The binder covered a surface of the glycine cleavage system transcriptional activator from Enterobacteriaceae made up of an exposed β-strand edge, the hydrophobic face of the C-terminal helix and a neighboring patch of aromatic side chains. All structures and outcomes described here were computed by structure prediction, and none was measured in an experiment.

Target sequence: MDPAAEGHDYTIRFGNGAWHESDAELIFSAPHAPLCSPAIAEQLQQPDDVHRFTLLRSFRRDEWSRWLDCAGGTPPSPSQPVMVFDTSLAMAEAAQLGAGVAIAPVCMFSRLLQSGALVQPFAAEITLGGYWLTRLQSRTETPAMQQFARWLLNTAAA

Starting binder sequence: MSKKFEIDLEELKEAPGKSLDFVEDNADDSESLISILARALRKLAEEGDEEKKEYFAGIRILFALD

Predicted starting complex, target first:
Amino acid sequence: MDPAAEGHDYTIRFGNGAWHESDAELIFSAPHAPLCSPAIAEQLQQPDDVHRFTLLRSFRRDEWSRWLDCAGGTPPSPSQPVMVFDTSLAMAEAAQLGAGVAIAPVCMFSRLLQSGALVQPFAAEITLGGYWLTRLQSRTETPAMQQFARWLLNTAAA
Amino acid sequence: MSKKFEIDLEELKEAPGKSLDFVEDNADDSESLISILARALRKLAEEGDEEKKEYFAGIRILFALD
Repeated sequence: MDPAAEGHDYTIRFGNGAWHESDAELIFSAPHAPLCSPAIAEQLQQPDDVHRFTLLRSFRRDEWSRWLDCAGGTPPSPSQPVMVFDTSLAMAEAAQLGAGVAIAPVCMFSRLLQSGALVQPFAAEITLGGYWLTRLQSRTETPAMQQFARWLLNTAAA
Repeated sequence: MSKKFEIDLEELKEAPGKSLDFVEDNADDSESLISILARALRKLAEEGDEEKKEYFAGIRILFALD
């Protein structure tokens, strides 16, 4: 099961940077915030107002509790209605249709935010993860690999 | 349902658009942060000097996308 037998120098992955036996450098973070339809946004005046709606989330279970803690609200109760999605795109589509409030990477939806099809009602954002350049610690880093990583990190930041 | 695909940077020297088109075509999310990474690699292929492309040739990157 070790993909390293395939000869990869780097793997680009989403996560929090803590992979076993790997060195990781953040390429860019993907801050998350609540996104919803304009109609729902009109009913959201403070962070705790999100509890009035179905909370849309990924399989990562702590997204909403972390955002509410950051924004000064209270965590969801065990009885809080939620919907779980495999992708941020599907979650955002449900949010556009008024199914609830999504917690999603803001940068992925700039077009929808510009058009007003989605609204970000609160400025507070959390960093659940990002895209990382990872290398198995057993893979020797050559000077060319090091220079490439530096170039990629500098270019993606721009 | 993550997808995995690989780019060998040697490809940037000869057919710079092919491998990046493949990454973009196989990403689950066309407006994702992956397009930012693909644009960076495309910028190297189109605007990078030939010495840099030769220096990076042979570096292999697996995209384990979410």

In the starting model, the binder's second strand (Arg60 to Ala64) formed backbone hydrogen bonds with target Asp9, Tyr10 and Ile12. Its third and fourth helices lay against target side chains including Phe28, Tyr131, Phe148 and Trp151. Each mutant was built from, and compared with, the best design at that point, termed the parent sequence.

The mutant E31N+G58L+F63H was a poorer predicted binder and was not retained. In the parent sequence, binder Glu31 formed a salt bridge with target Arg111, Gly58 lay at the edge of target Asp9, and Phe63 rested against target Ile12. The mutant could not be placed reliably, so its contacts were unknown. A polar histidine in a hydrophobic contact, or the loss of a flexible loop glycine, may have contributed, but the effects were not separated.

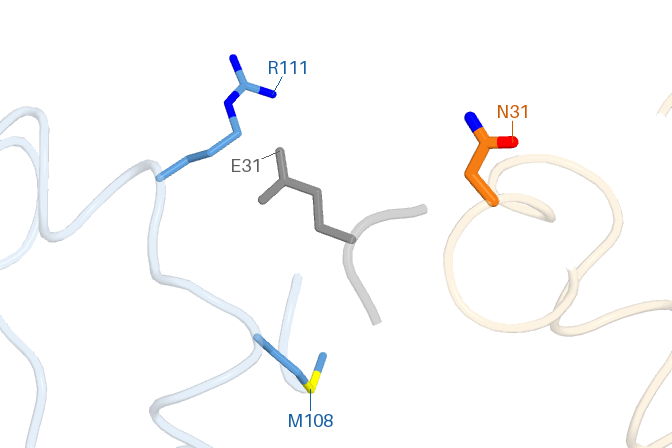
E31N is shown with the mutant laid onto the earlier pose, the old side chain in gray, the new one in orange, and target Met108 and Arg111 in blue. These views use one predicted model apiece and draw its polar contacts as dashes; only those that persist from model to model count as bonds in the text.

E6Y+E31R left predicted affinity about the same, and the parent sequence was kept. In the binder's first strand, Glu6 had hydrogen-bonded to target His8, which Tyr6 only grazed. The charge reversal at loop position 31 removed the salt bridge to target Arg111 and left slight contact with Cys107 and Ser110. Neither of the original polar interactions appeared essential.

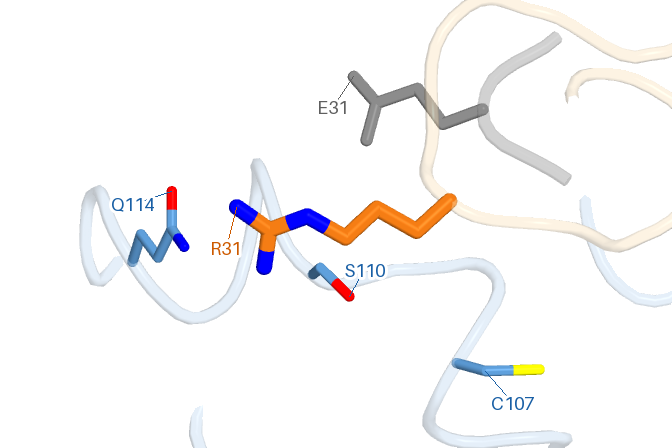
E31R is shown with target Cys107, Ser110 and Gln114, with the old binder laid onto the new pose.

I36K, in the third helix, was computed to be neutral and was not carried forward. Binder Ile36 had leaned on target Phe28, whereas the lysine made only marginal contact with target Ala156. Tolerance of a charge suggested that this position lay at the partly exposed rim of the interface.

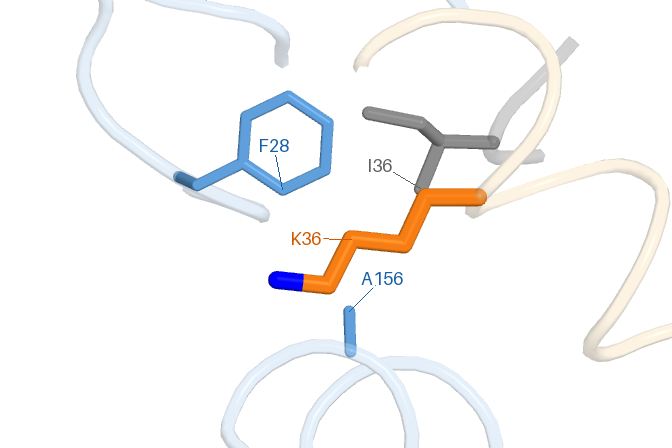
I36K is shown with target Phe28 and Ala156.

E31F produced no appreciable change in predicted binding and was set aside. The phenylalanine exchanged the salt bridge with target Arg111 for a glancing contact with Met108, and binder Leu37 lost contact with target Ile12. Acidic, basic and aromatic residues had now performed similarly at position 31, implying that little depended on this side chain in the starting design.

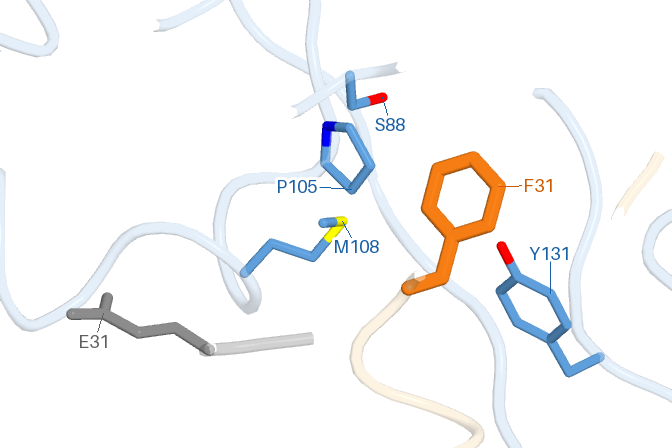
E31F is shown with target Ser88, Pro105, Met108 and Tyr131, with the old binder laid onto the new pose.

I59L+D66V was predicted to diminish binding, so the parent sequence stood. Binder Ile59, in the loop before the second strand, had nestled among target Asp9, Tyr10, Met145 and Phe148, while the terminal Asp66 only brushed target Arg60. No dependable binding geometry emerged for the mutant. The site around position 59 may prefer the β-branched shape of isoleucine, although removal of the Asp66 charge could also have mattered.

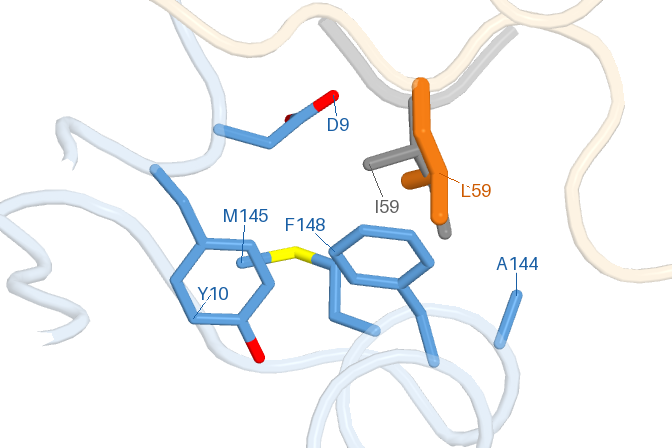
I59L is shown with target Asp9, Tyr10, Ala144, Met145 and Phe148.

For D29G+Y55G+A64F, predicted affinity was essentially unchanged, and none of the substitutions was kept. Binder Phe64 preserved the backbone pairing with target Ile12 and added side-chain contact with Thr11 and Arg13, although binder Leu62 lost its contact with Thr11. Gly55 gave up the tyrosine's packing against target Pro143, Ala144 and Gln147, and Gly29 lost a faint contact with target Met108. A gain on the strand may have offset a loss on the fourth helix.

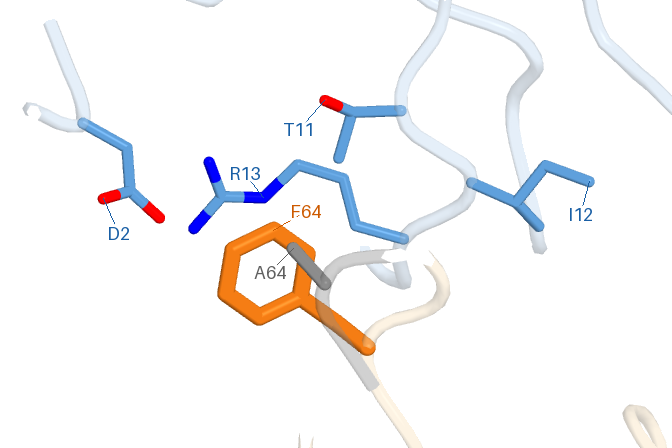
A64F is shown with target Asp2, Thr11, Ile12 and Arg13.

E6S+L33Y+Y55L gave a predicted gain and became the parent sequence. In the third helix, Tyr33 kept the leucine's contacts with target Phe28 and Tyr131 and extended to Ala30 and Cys107. Ser6 maintained the hydrogen bond to target His8, and Leu55 stayed against target Ala144 and Gln147 while releasing Pro143. Elsewhere, binder Lys4 gained a salt bridge with target Asp2, and Leu62 reached target Ala4. Fuller coverage of the aromatic patch by the tyrosine ring was a plausible cause, but it was not tested alone.

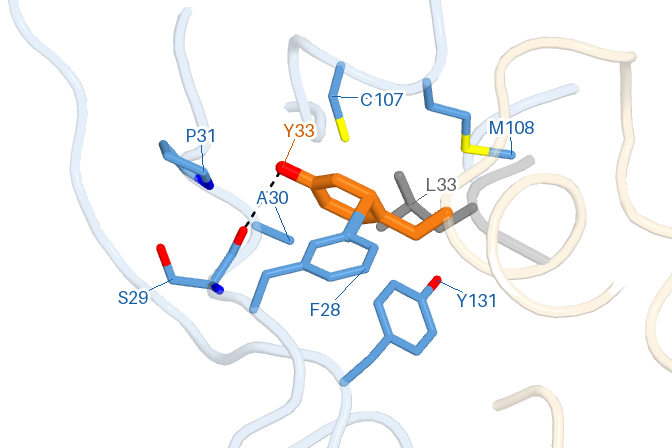
L33Y is shown with target Phe28, Ala30, Cys107, Tyr131 and their neighbors.

A64I was computed to be favorable and was carried forward. Binder Ala64 had contributed only backbone hydrogen bonding to target Ile12. Isoleucine retained this pairing and also lay against target Asp2, Thr11 and Arg13. Because the substitution was made alone, the gain could be assigned to it. A β-branched residue suits a strand, and its extra carbons probably covered the nonpolar parts of the threonine and arginine opposite.

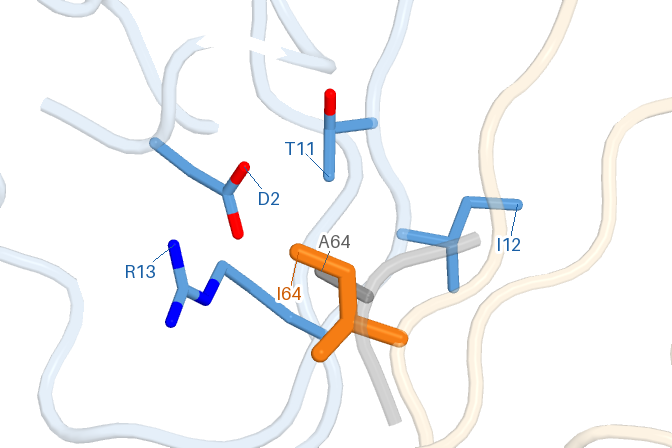
A64I is shown with target Asp2, Thr11, Ile12 and Arg13.

S32P+I36K was predicted to boost binding, and both substitutions entered the parent sequence. Pro32, at the start of the third helix where proline is readily accommodated, settled against target Cys107 and Met108, which serine had scarcely reached. Lys36 lay along target Phe28 and Ala156 and hydrogen-bonded to the Ala156 backbone, whereas Ile36 had by then only skimmed Phe28. Binder Asp66 also gained contacts with target Phe14 and Met108 and a hydrogen bond to Ser88. Since I36K alone had been neutral earlier, the gain probably required the proline or the altered background.

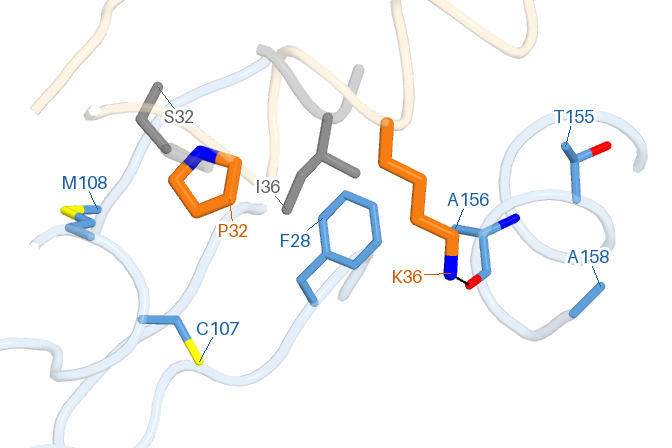
S32P and I36K are shown with target Phe28, Cys107, Met108, Thr155, Ala156 and Ala158.

I7V+K52E+I61V was an equivalent predicted binder and did not replace the parent sequence. Binder position 7 made no persistent target contact with either side chain, and position 52 stayed at the fringe of target Trp151 despite the charge reversal. In the second strand, Val61 kept the isoleucine's contacts with target Ile12 and Phe148 and also met Tyr10, so a smaller β-branched residue appeared adequate there.

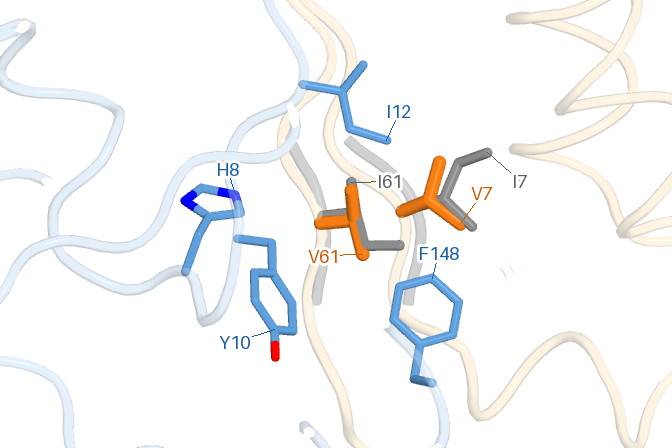
I61V and I7V are shown with target His8, Tyr10, Ile12 and Phe148.

S2E+L37E+L44V caused a large predicted loss and was discarded. In the parent sequence, binder Leu37 sat among target Ile12, Ile27, Phe28 and Leu152, Leu44 contacted target Trp151, and Ser2 was only marginally near target Thr87. The mutant had no well-defined position on the target. The likeliest explanation was the cost of burying a carboxylate in the hydrophobic site at position 37, although valine, shorter than leucine and less suited to a helix, may have added to it.

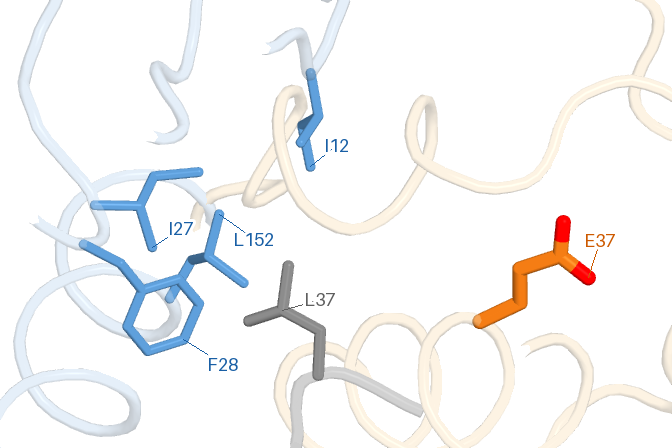
L37E is shown with target Ile12, Ile27, Phe28 and Leu152, with the mutant laid onto the earlier pose.

Predicted affinity was far lower for Y33L+F56A+I61V, which was not retained. Binder Tyr33 had spanned target Phe28, Ala30, Met108 and Tyr131, and Phe56, in the fourth helix, had rested against target Gln147, Phe148 and Trp151. The mutant complex was too uncertain for contacts to be assigned. As Val61 had been tolerated in another mutant, removal of one or both aromatic rings was the more probable cause, with alanine in particular expected to leave a gap against the target helix.

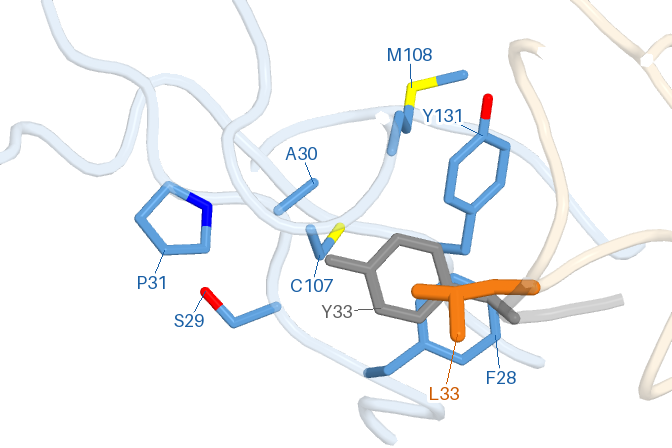
Y33L is shown with target Phe28, Ala30, Met108, Tyr131 and their neighbors.

L41I+L55I+L62N was computed to be strongly unfavorable, leaving the parent sequence in place. Binder Ile41 still touched target Trp151, and Ile55 still met Ala144 and Gln147. Asn62 kept the strand pairing and the contacts with target His8 and Thr11 but no longer reached Ala4. Binder Lys4, Tyr33 and Ala40 also lost their respective contacts with target Asp2, Met108 and Trp151. These modest changes did not explain the size of the loss. Asparagine in a strand and β-branched residues in helices may have strained the binder's own fold.

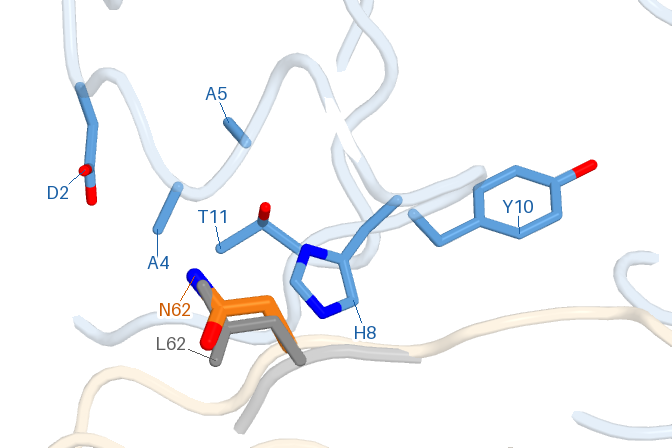
L62N is shown with target Asp2, Ala4, Ala5, His8, Tyr10 and Thr11.

K4F+F56L+L65I was a much poorer predicted binder and was dropped. Binder Leu56 remained on target Phe148 but fell short of Gln147 and Trp151. Phe4 traded the salt bridge with target Asp2 for contact with Ala4, and Ile65 lost a slight contact with target Tyr131. Binder Lys36 also disengaged from target Ala156. Both mutants that shrank Phe56 had now shown large predicted losses, consistent with a need for its ring, although neither isolated that position.

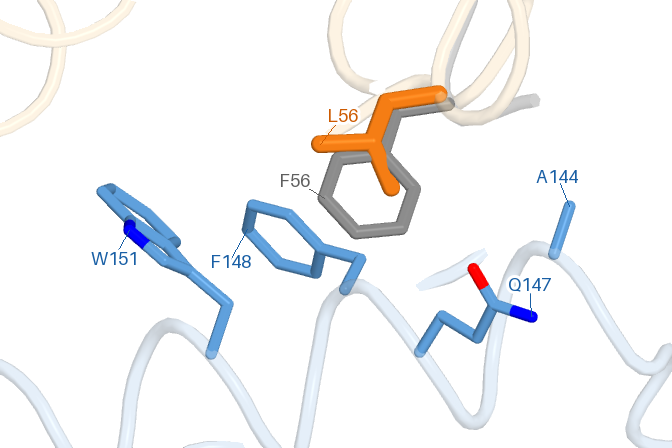
F56L is shown with target Ala144, Gln147, Phe148 and Trp151.

D29N+L55Y+L65M resulted in a predicted loss and was not adopted. In the parent sequence, the binder's loop residue Asp29 formed a salt bridge with target Arg111, whereas the uncharged Asn29 merely grazed target Leu89. Tyr55 regained contact with target Pro143, and Met65 made no lasting contact. Loss of the salt bridge may have been responsible. D29G had been tolerated earlier, but in a design where Asp29 did not yet engage Arg111.

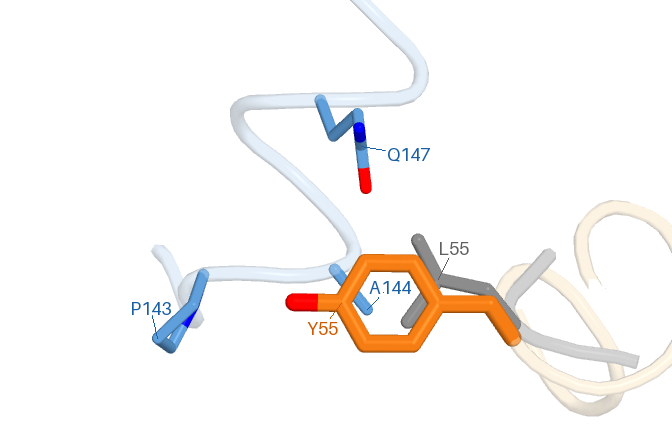
L55Y is shown with target Pro143, Ala144 and Gln147.

P32W+I64E+D66F was predicted to diminish binding sharply and was rejected. Binder Glu64 kept its backbone pairing and formed a salt bridge with target Arg13, but it lost Thr11 and brought a negative charge close to target Asp2. Phe66 lay against target Phe14 and Arg60 without the aspartate's hydrogen bonds to Ser88 and Tyr131. Trp32 retained target Met108 but not Cys107, and binder Lys36 lost its contacts with target Phe28 and Ala156. Charge repulsion, lost hydrogen bonds and added bulk could each have contributed.

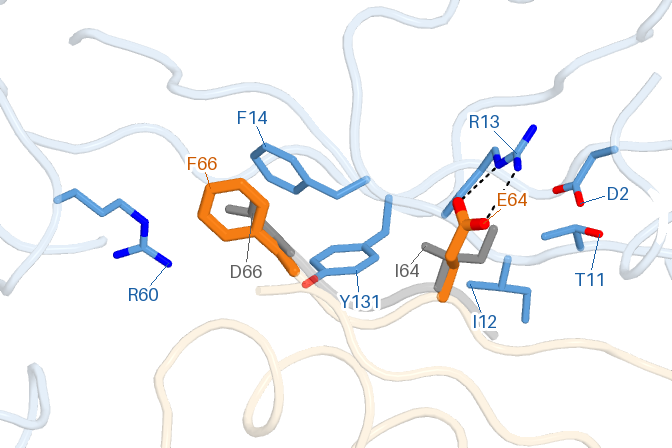
D66F and I64E are shown with target Asp2, Thr11, Arg13, Phe14, Arg60 and Tyr131, with the old binder laid onto the new pose.

K4A had no clear effect on predicted affinity, and the parent sequence was kept. Alanine in the first strand removed the salt bridge to target Asp2 and made no stable contact of its own, and binder Ile64 also lost contact with Asp2. This salt bridge therefore appeared dispensable, and its absence alone was unlikely to explain the large losses in the earlier mutants that had broken it.

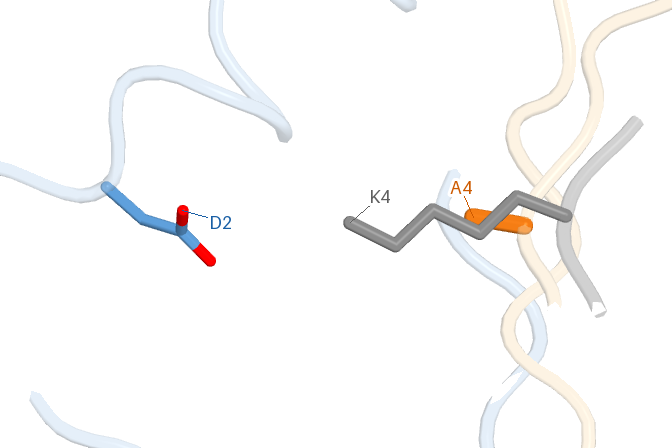
K4A is shown with target Asp2.

The best design overall carried E6S+S32P+L33Y+I36K+Y55L+A64I. It was a far better predicted binder than the starting design, and its interface was modelled with confidence.

Final binder sequence: MSKKFSIDLEELKEAPGKSLDFVEDNADDSEPYISKLARALRKLAEEGDEEKKELFAGIRILFILD

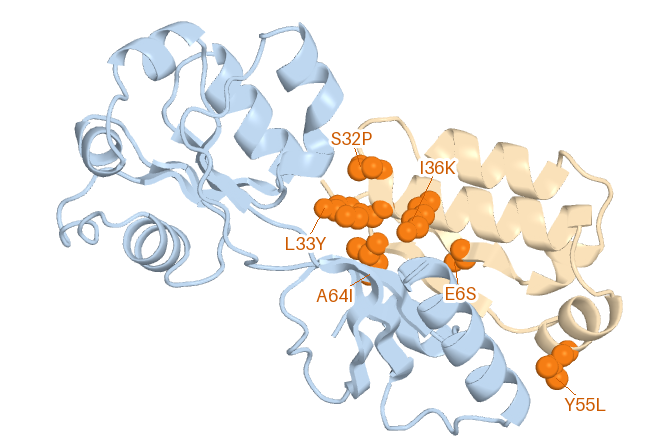
The whole final complex is shown with the target in pale blue, the binder in pale orange and the side chains that differ from the start as orange spheres.

Taken together, the predictions favored a binder that paired its second strand with target Asp9 to Ile12 and lined that segment with hydrophobic side chains: Ile59, isoleucine or valine at 61, Leu62, Phe63 and Ile64. Of these, only Ile64 was shown to be a gain in isolation. On the binder's helices, they favored an aliphatic Leu37 in the site formed by target Ile12, Ile27, Phe28 and Leu152, an aromatic Phe56 against target Phe148 and Trp151, and leucines at 41, 44 and 55 along the same target helix. A compact Pro32 and an aromatic Tyr33 covered the adjoining patch around target Phe28, Met108 and Tyr131. At the rim, binder Asp29, Lys36 and Asp66 supplied polar partners for target Arg111, the Ala156 backbone and Ser88, respectively, while positions 4, 6 and 31 accepted varied side chains.

The changes to avoid, inferred from mutants with several substitutions, were charged or polar residues at the hydrophobic binder positions 37, 62 and 63, a smaller side chain at 56, an acidic residue at 64 beside target Asp2, and removal of the aspartates at 29 and 66 once they engaged the target. Even exchanges between leucine and isoleucine, at 41, 55, 59 and 65, occurred only in poorer predicted binders and could not be assumed harmless.